# Substitutions in a minibinder against a TraR/DksA family transcriptional regulator

The target was a TraR/DksA family transcriptional regulator from Gammaproteobacteria.

Target sequence: MTLYEDIKRQLQAKQMELEQRLSRLKRDAVKPTSRDWSEQAQERENDEVVDALGNETLSELIKVQRALTRIDNEEYLFCSHCGQEIAPARLKVMPYTDLCIQCAEQLSG

Starting minibinder: SHLLSEEEIVMIMRIVPENFPESVEMDRLVQYYAEEIFERLANGELTEEELRELLIEMLEKFAEFAKDRNEELYRYLMEQLEKVKN

Structure prediction before any mutation:
């Protein structure tokens, strides 16, 4: 219960952080175009970095949301492939995983 | 001075697999050290020196894996290794 509640609290805080980060990245992406050529080139490079960070942030947010859904459905502690318990130490360091180590090895092979 | 805190150890073990998400070898290393460290800490079965030795071993293996694969991660891990050795 304590580990379960701590992980849920951490995931909820992470969800909030990632949502705020996406909001900031969207604001930066709509900045006005620069009035000179040198600034326009720099702004295009910054836009590509912001787009990449936005995609990365969205991907992580999806993983966090899936983990929270699994907690709400009382599925978080169990491997989605074989149904056995995922080691608590594994969840502590891989909070987004839905696979035990054995299934993770089989499926990546 | 003090070894890495539990929070710092967890952070290192989360960052490393995020950089190699499809590596079975890395996944196994992380699970092994997470069990050796956190289960034994919870049971009061690790001395400070035993924890230090496990952390050095873990960081050396993580750094060896990151070498020639992710330079920034390698440098970060080597910095943590030096901190633990001192």
């Amino acid at each position: 219960m304590t580990l379960y509640e701590d992980i849920k609290r951490q995931l909820q805080a992470k969800q909030m952080e990632l949502e705020q980060r996406l909001s900031r990245l969207k604001r930066d992406a709509v900045k006005p175009t620069s009035r000179d050529w040198s600034e326009q080139a720099q702004e295009r490079e910054n836009d590509e970095v912001v787009d990449a960070l936005g995609n990365e942030t969205l991907s992580e947010l999806i993983k966090v949301q899936r983990a929270l859904t699994r907690i709400d459905n009382e599925e978080y502690l169990f491997c989605s492939h074989c149904g056995q318990e995922i080691a608590p130490a594994r969840l502590k360091v891989m909070p987004y995983t839905d696979l035990c180590i054995q299934c993770a090895e089989q499926l990546s092979g | 001075s003090h070894l890495l805190s539990e929070e710092e150890i967890v952070m290192i073990m989360r960052i490393v697999p995020e950089n190699f998400p499809e590596s079975v070898e890395m996944d196994r290393l992380v699970q092994y050290y997470a069990e050796e460290i956190f289960e034994r800490l919870a049971n009061g079965e690790l001395t400070e020196e035993e924890l230090r030795e496990l952390l050095i071993e873990m960081l050396e293996k993580f750094a060896e894996f990151a070498k020639d694969r992710n330079e920034e991660l390698y440098r970060y891990l080597m910095e943590q290794l030096e901190k633990v050795k001192n």

All structures and binding outcomes here were predicted computationally, and none was measured in an experiment.

1. The first trial made A34I in the binder's second helix, where the alanine rested against target A89 and V93. In this variant, predicted binding was weaker than in the starting design, which remained the current lead. The complex could not be modelled with confidence, so the isoleucine's contacts are unknown. A branched side chain may simply have been too large for a spot where a methyl group already reached the target.

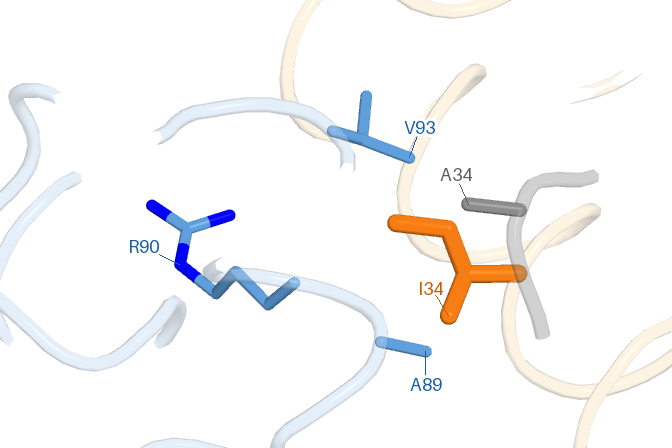
A34I beside target A89, R90 and V93, with the old side chain in gray, the new one in orange and target residues in blue. Here and below, any dashes link polar atoms that lie close in one sampled model; the text counts only contacts that most of the models share.

2. F38L replaced a phenylalanine, further along the second helix, that lay against target K92. Relative to the current lead, it left the predicted association about the same and was not kept. The leucine only grazed target K92 and V93, and binder R14 lost contact with target P95. The aromatic ring apparently contributed little that leucine could not.

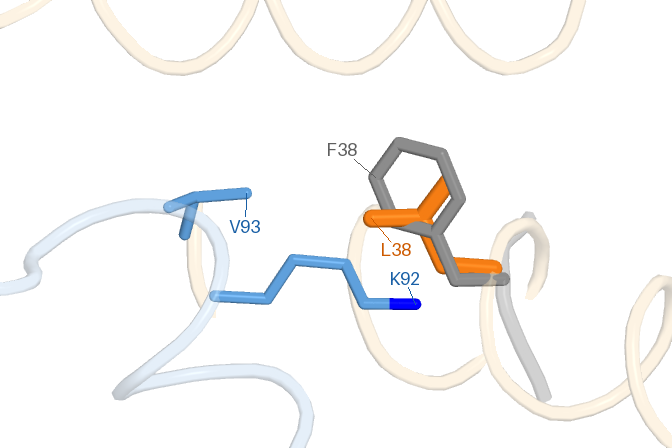
F38L with target K92 and V93.

3. Q31T changed a second-helix glutamine that hydrogen-bonded to target R90 and packed against both R90 and I101. The variant's predicted affinity was higher, and it became the current lead. Threonine kept all of those interactions, while binder V30 lost contact with target M94. The contacts alone do not explain the gain, though a shorter, less flexible side chain may make the same hydrogen bond at a smaller entropic cost.

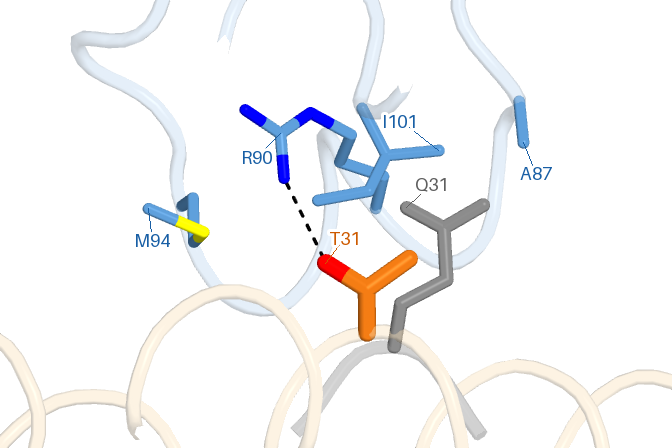
Q31T among target A87, R90, M94 and I101.

4. E18Q removed the charge from a first-helix glutamate that had no consistent contact with the target. Modelled binding was about as strong as in the current lead, so the glutamate stayed. The glutamine found no partner either, and a new contact between binder E35 and target A89 brought no evident benefit.

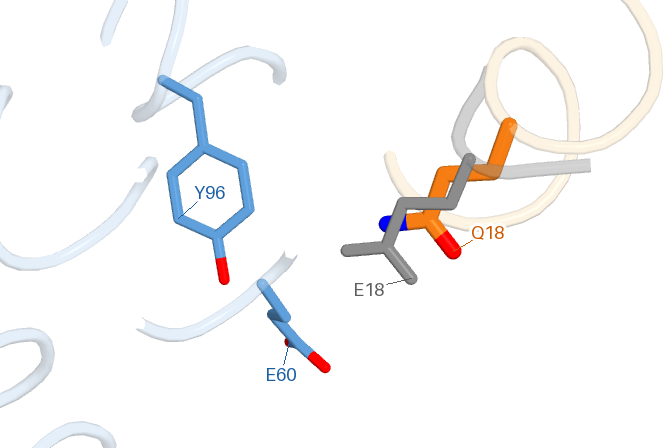
E18Q with target E60 and Y96.

5. T47S altered a binder loop residue that lay away from the target. It made no real difference to the predicted association and was not adopted. The serine was also out of contact, so losing a methyl group there presumably left the interface as it was.

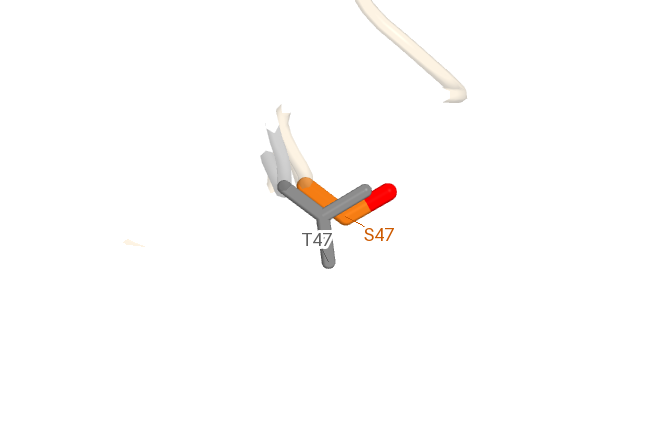
T47S, with no target residue near enough to be drawn.

6. P21E replaced a proline, in the loop between the binder's first two helices, that made no lasting target contact. Computed affinity was about the same, and the current lead stood. The glutamate just brushed target K63. The charges were complementary, but so glancing an encounter was probably worth little.

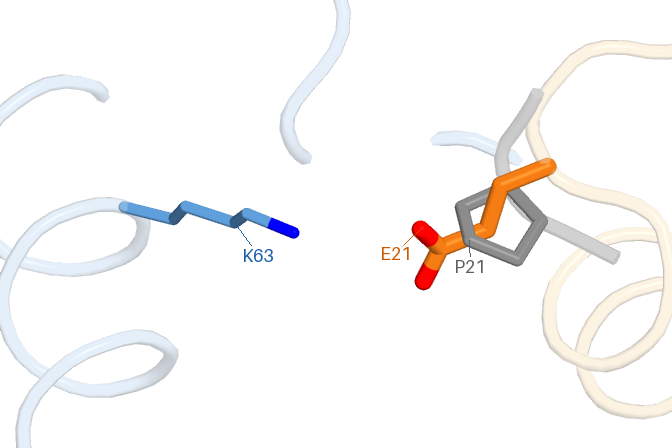
P21E with target K63.

7. V10W put a tryptophan in place of a first-helix valine that packed against target K92. The variant was predicted to bind more weakly than the current lead and was dropped. The tryptophan touched both K92 and V93 of the target, and binder E35 reached target A89, but binder E6 lost its salt bridge to K92. The bulky ring may have disturbed that pairing, at a cost the extra packing did not repay.

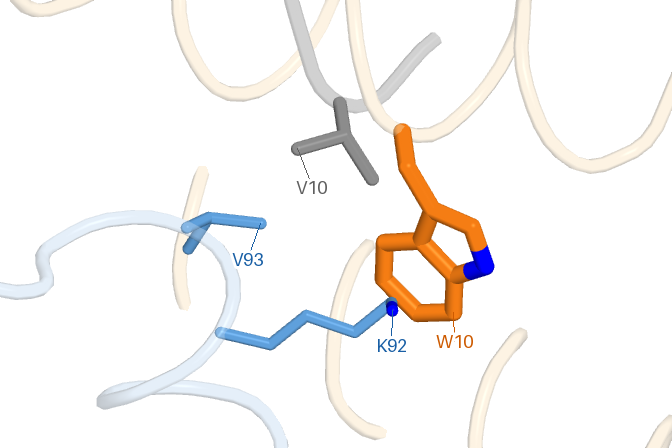
V10W with target K92 and V93.

8. V24L enlarged a second-helix valine that sat against target E105. The modelled association was essentially unchanged, and valine was retained. Leucine touched the same E105 and nothing more, so its extra carbon seems to have found no new surface to cover.

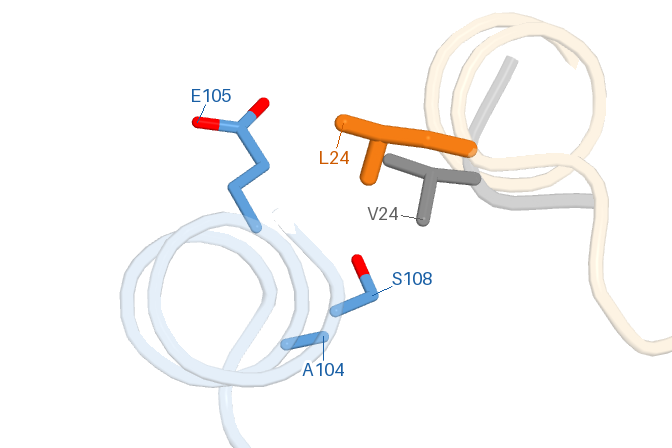
V24L beside target A104, E105 and S108.

9. P17A replaced a first-helix proline that had touched target M94 in the starting design but had no steady contact in the current lead. Predicted affinity rose, and the variant, now carrying Q31T and P17A, became the current lead. The alanine packed against M94, a suitable nonpolar partner for its methyl group. Alanine also restores the backbone NH that proline lacks, which may have helped the helix settle against the target.

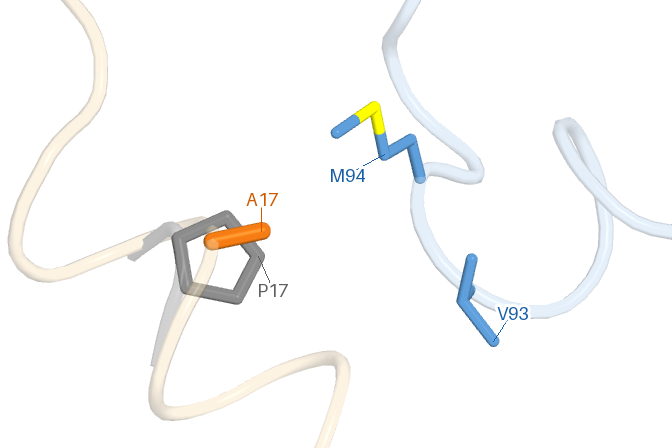
P17A with target V93 and M94.

10. E18Q was tried on this new background, where the binder's glutamate lay close to the like charge of target E60. The variant was predicted to bind about as strongly as the current lead and was not kept. The glutamine made no stable contact, while binder V24 picked up target S108. Any repulsion from E60 was probably mild, as is common between charges exposed to water.

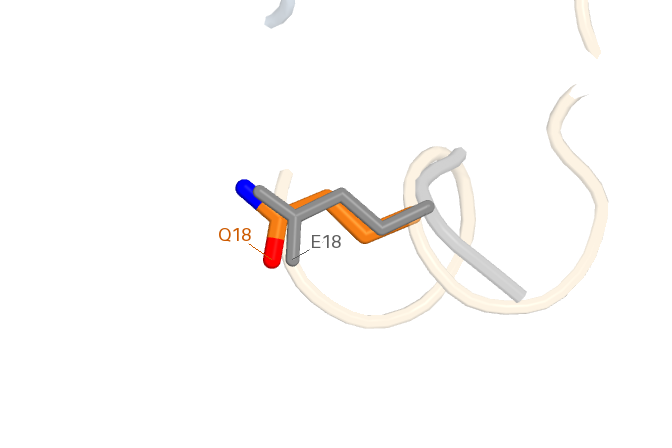
E18Q, with no target residue within drawing range.

11. R28K/E39A changed two residues of the second helix. R28 packed against target E105 and formed a salt bridge with it, whereas E39 only skimmed target A89. Together the substitutions left the predicted association much as it was, and neither was carried forward. The lysine preserved both interactions with E105 and added target I101, while the alanine was out of contact. Either basic residue appeared able to serve at position 28, although lysine was not tested alone.

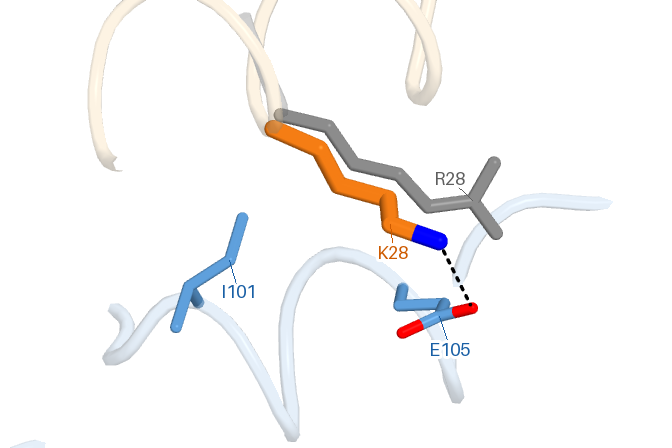
R28K with target I101 and E105.

12. R14A/A34D altered both interface helices. Binder R14 hydrogen-bonded to target Q10 and the backbone of K92 and packed against V93 and P95, while binder A34 lay on target A89 and V93. The variant's computed affinity was lower, and the current lead was retained. A14 kept only the V93 contact, and D34 touched A89 and formed a salt bridge with K92. The binder shifted, so that its E6 lost target K92 and its M13 lost V93. In exchange, binder A17 met target V93, the P21 backbone hydrogen-bonded to target R90, and E22 reached target A104. Losing the arginine's hydrogen bonds and putting a charge beside a nonpolar patch could each have hurt, and this trial could not separate them.

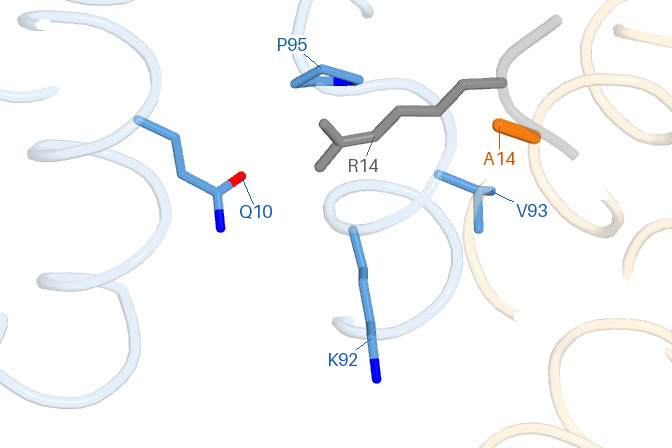
R14A among target Q10, K92, V93 and P95.

13. D27T replaced a second-helix aspartate that formed a salt bridge with target R90 and packed against M94 and I101. Predicted binding was far weaker than in the current lead, and the substitution was discarded. Threonine kept only the M94 contact. Its short, neutral side chain could not stand in for a carboxylate, so the lost pairing with R90 was the likely cause.

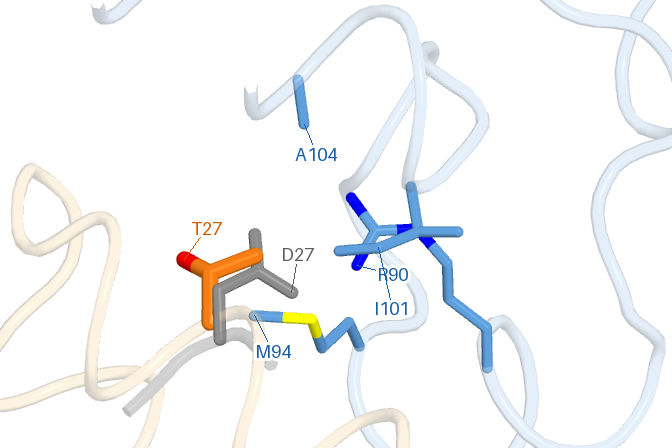
D27T among target R90, M94, I101 and A104.

14. D27A/T31H changed both binder residues that engaged target R90, the aspartate through its salt bridge and the threonine through a hydrogen bond and packing. The pair greatly weakened the modelled association and was not kept. A27 scarcely reached target I101, H31 packed on I101 alone, and neither engaged R90. Binder R14 traded its hydrogen bond to target Q10 for one to the V93 backbone. Binder F38 gained target V93, while A17 lost M94 and V30 lost V93. Leaving R90 without these partners plausibly unsettled the interface, but the histidine's share of the damage is unknown.

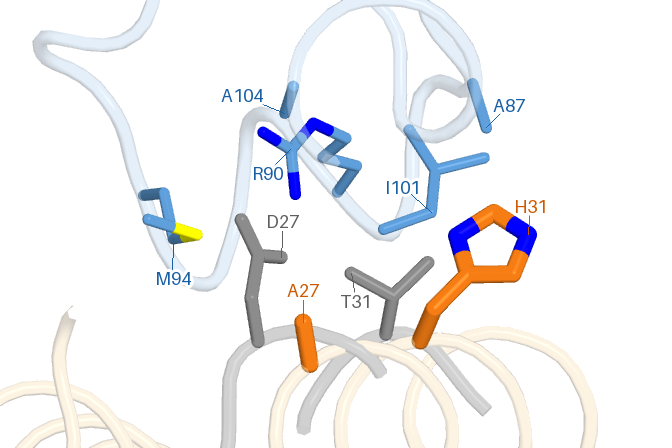
D27A/T31H among target A87, R90, M94, I101 and A104.

15. D27L put a nonpolar side chain of similar shape in place of the aspartate that paired with target R90 and touched M94 and I101. Predicted affinity was far lower, and the current lead stood. Like threonine, leucine retained only M94. All three replacements at this position lacked the negative charge, which suggested that hydrophobic contact could not substitute for the salt bridge.

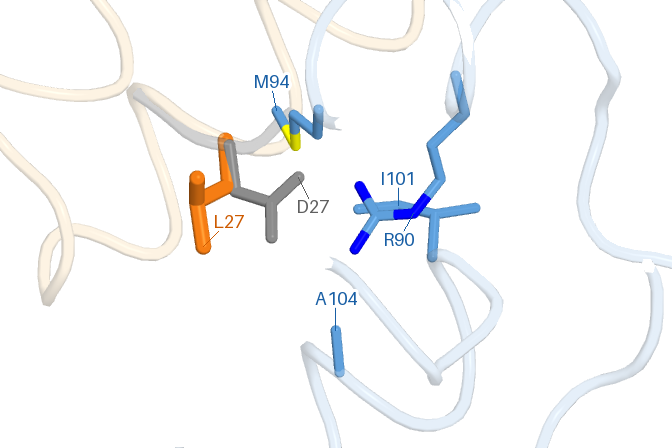
D27L among target R90, M94, I101 and A104.

16. P21E/V24I combined a substitution at the loop proline, which had no steady target contact, with one at the valine resting on target E105. The variant was predicted to bind more strongly and became the current lead. E21 formed a salt bridge with target K63, and I24 spread across target A104, E105 and S108. Binder D27 lost its contact with target I101 but kept R90. P21E alone had been neutral on an earlier background, and V24I was never tested alone, so the gain could have come from the ion pair, the broader packing or both.

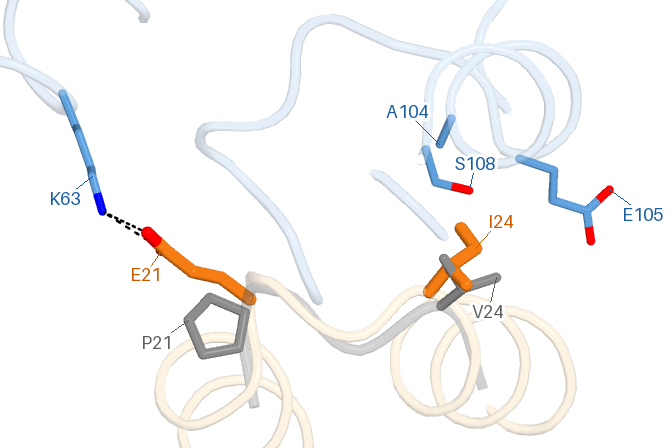
P21E/V24I with target K63, A104, E105 and S108.

17. E18Q was made on this background too, with the binder's glutamate still near target E60. The predicted association was about the same as for the current lead, and the substitution was not adopted. This time the glutamine hydrogen-bonded to E60. Replacing a like-charge encounter with a hydrogen bond is chemically reasonable, but water may have competed too well for it to matter.

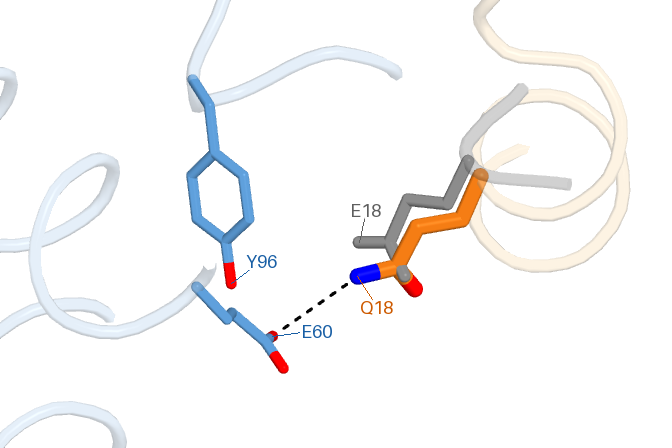
E18Q beside target E60 and Y96.

The best design came from trial 16 and carried P17A/P21E/V24I/Q31T. It was predicted to bind far better than the starting design, and its interface was modelled with confidence.

Final sequence: SHLLSEEEIVMIMRIVAENFEESIEMDRLVTYYAEEIFERLANGELTEEELRELLIEMLEKFAEFAKDRNEELYRYLMEQLEKVKN

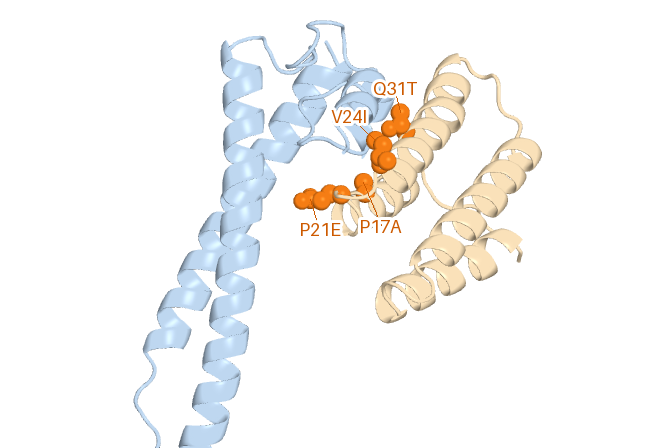
The final complex, with the target in pale blue, the binder in pale orange and the side chains that differ from the start as orange spheres.

Above all, the predictions favored a binder that satisfied target R90, with aspartate at position 27 for the salt bridge and threonine at 31 for a compact hydrogen bond. Against the nonpolar target residues A89, V93 and M94, they favored alanine at binder positions 17 and 34, alongside M13 and V30, which were never varied. Target K92 was held by binder E6 and V10, and binder R14 hydrogen-bonded to its backbone and to target Q10. That arginine seems worth keeping, although it was changed only in a pair.

Glutamate at binder position 21, facing target K63, and isoleucine at 24, covering target A104, E105 and S108, were favored together. Position 28 paired with target E105 as either arginine or lysine, and the substitutions tried at 18, 38 and 47 mattered little. The predictions argued most strongly against losing the carboxylate at 27, and also against added bulk at 10 or 34 and against combining the loss of R14 with an acid at 34.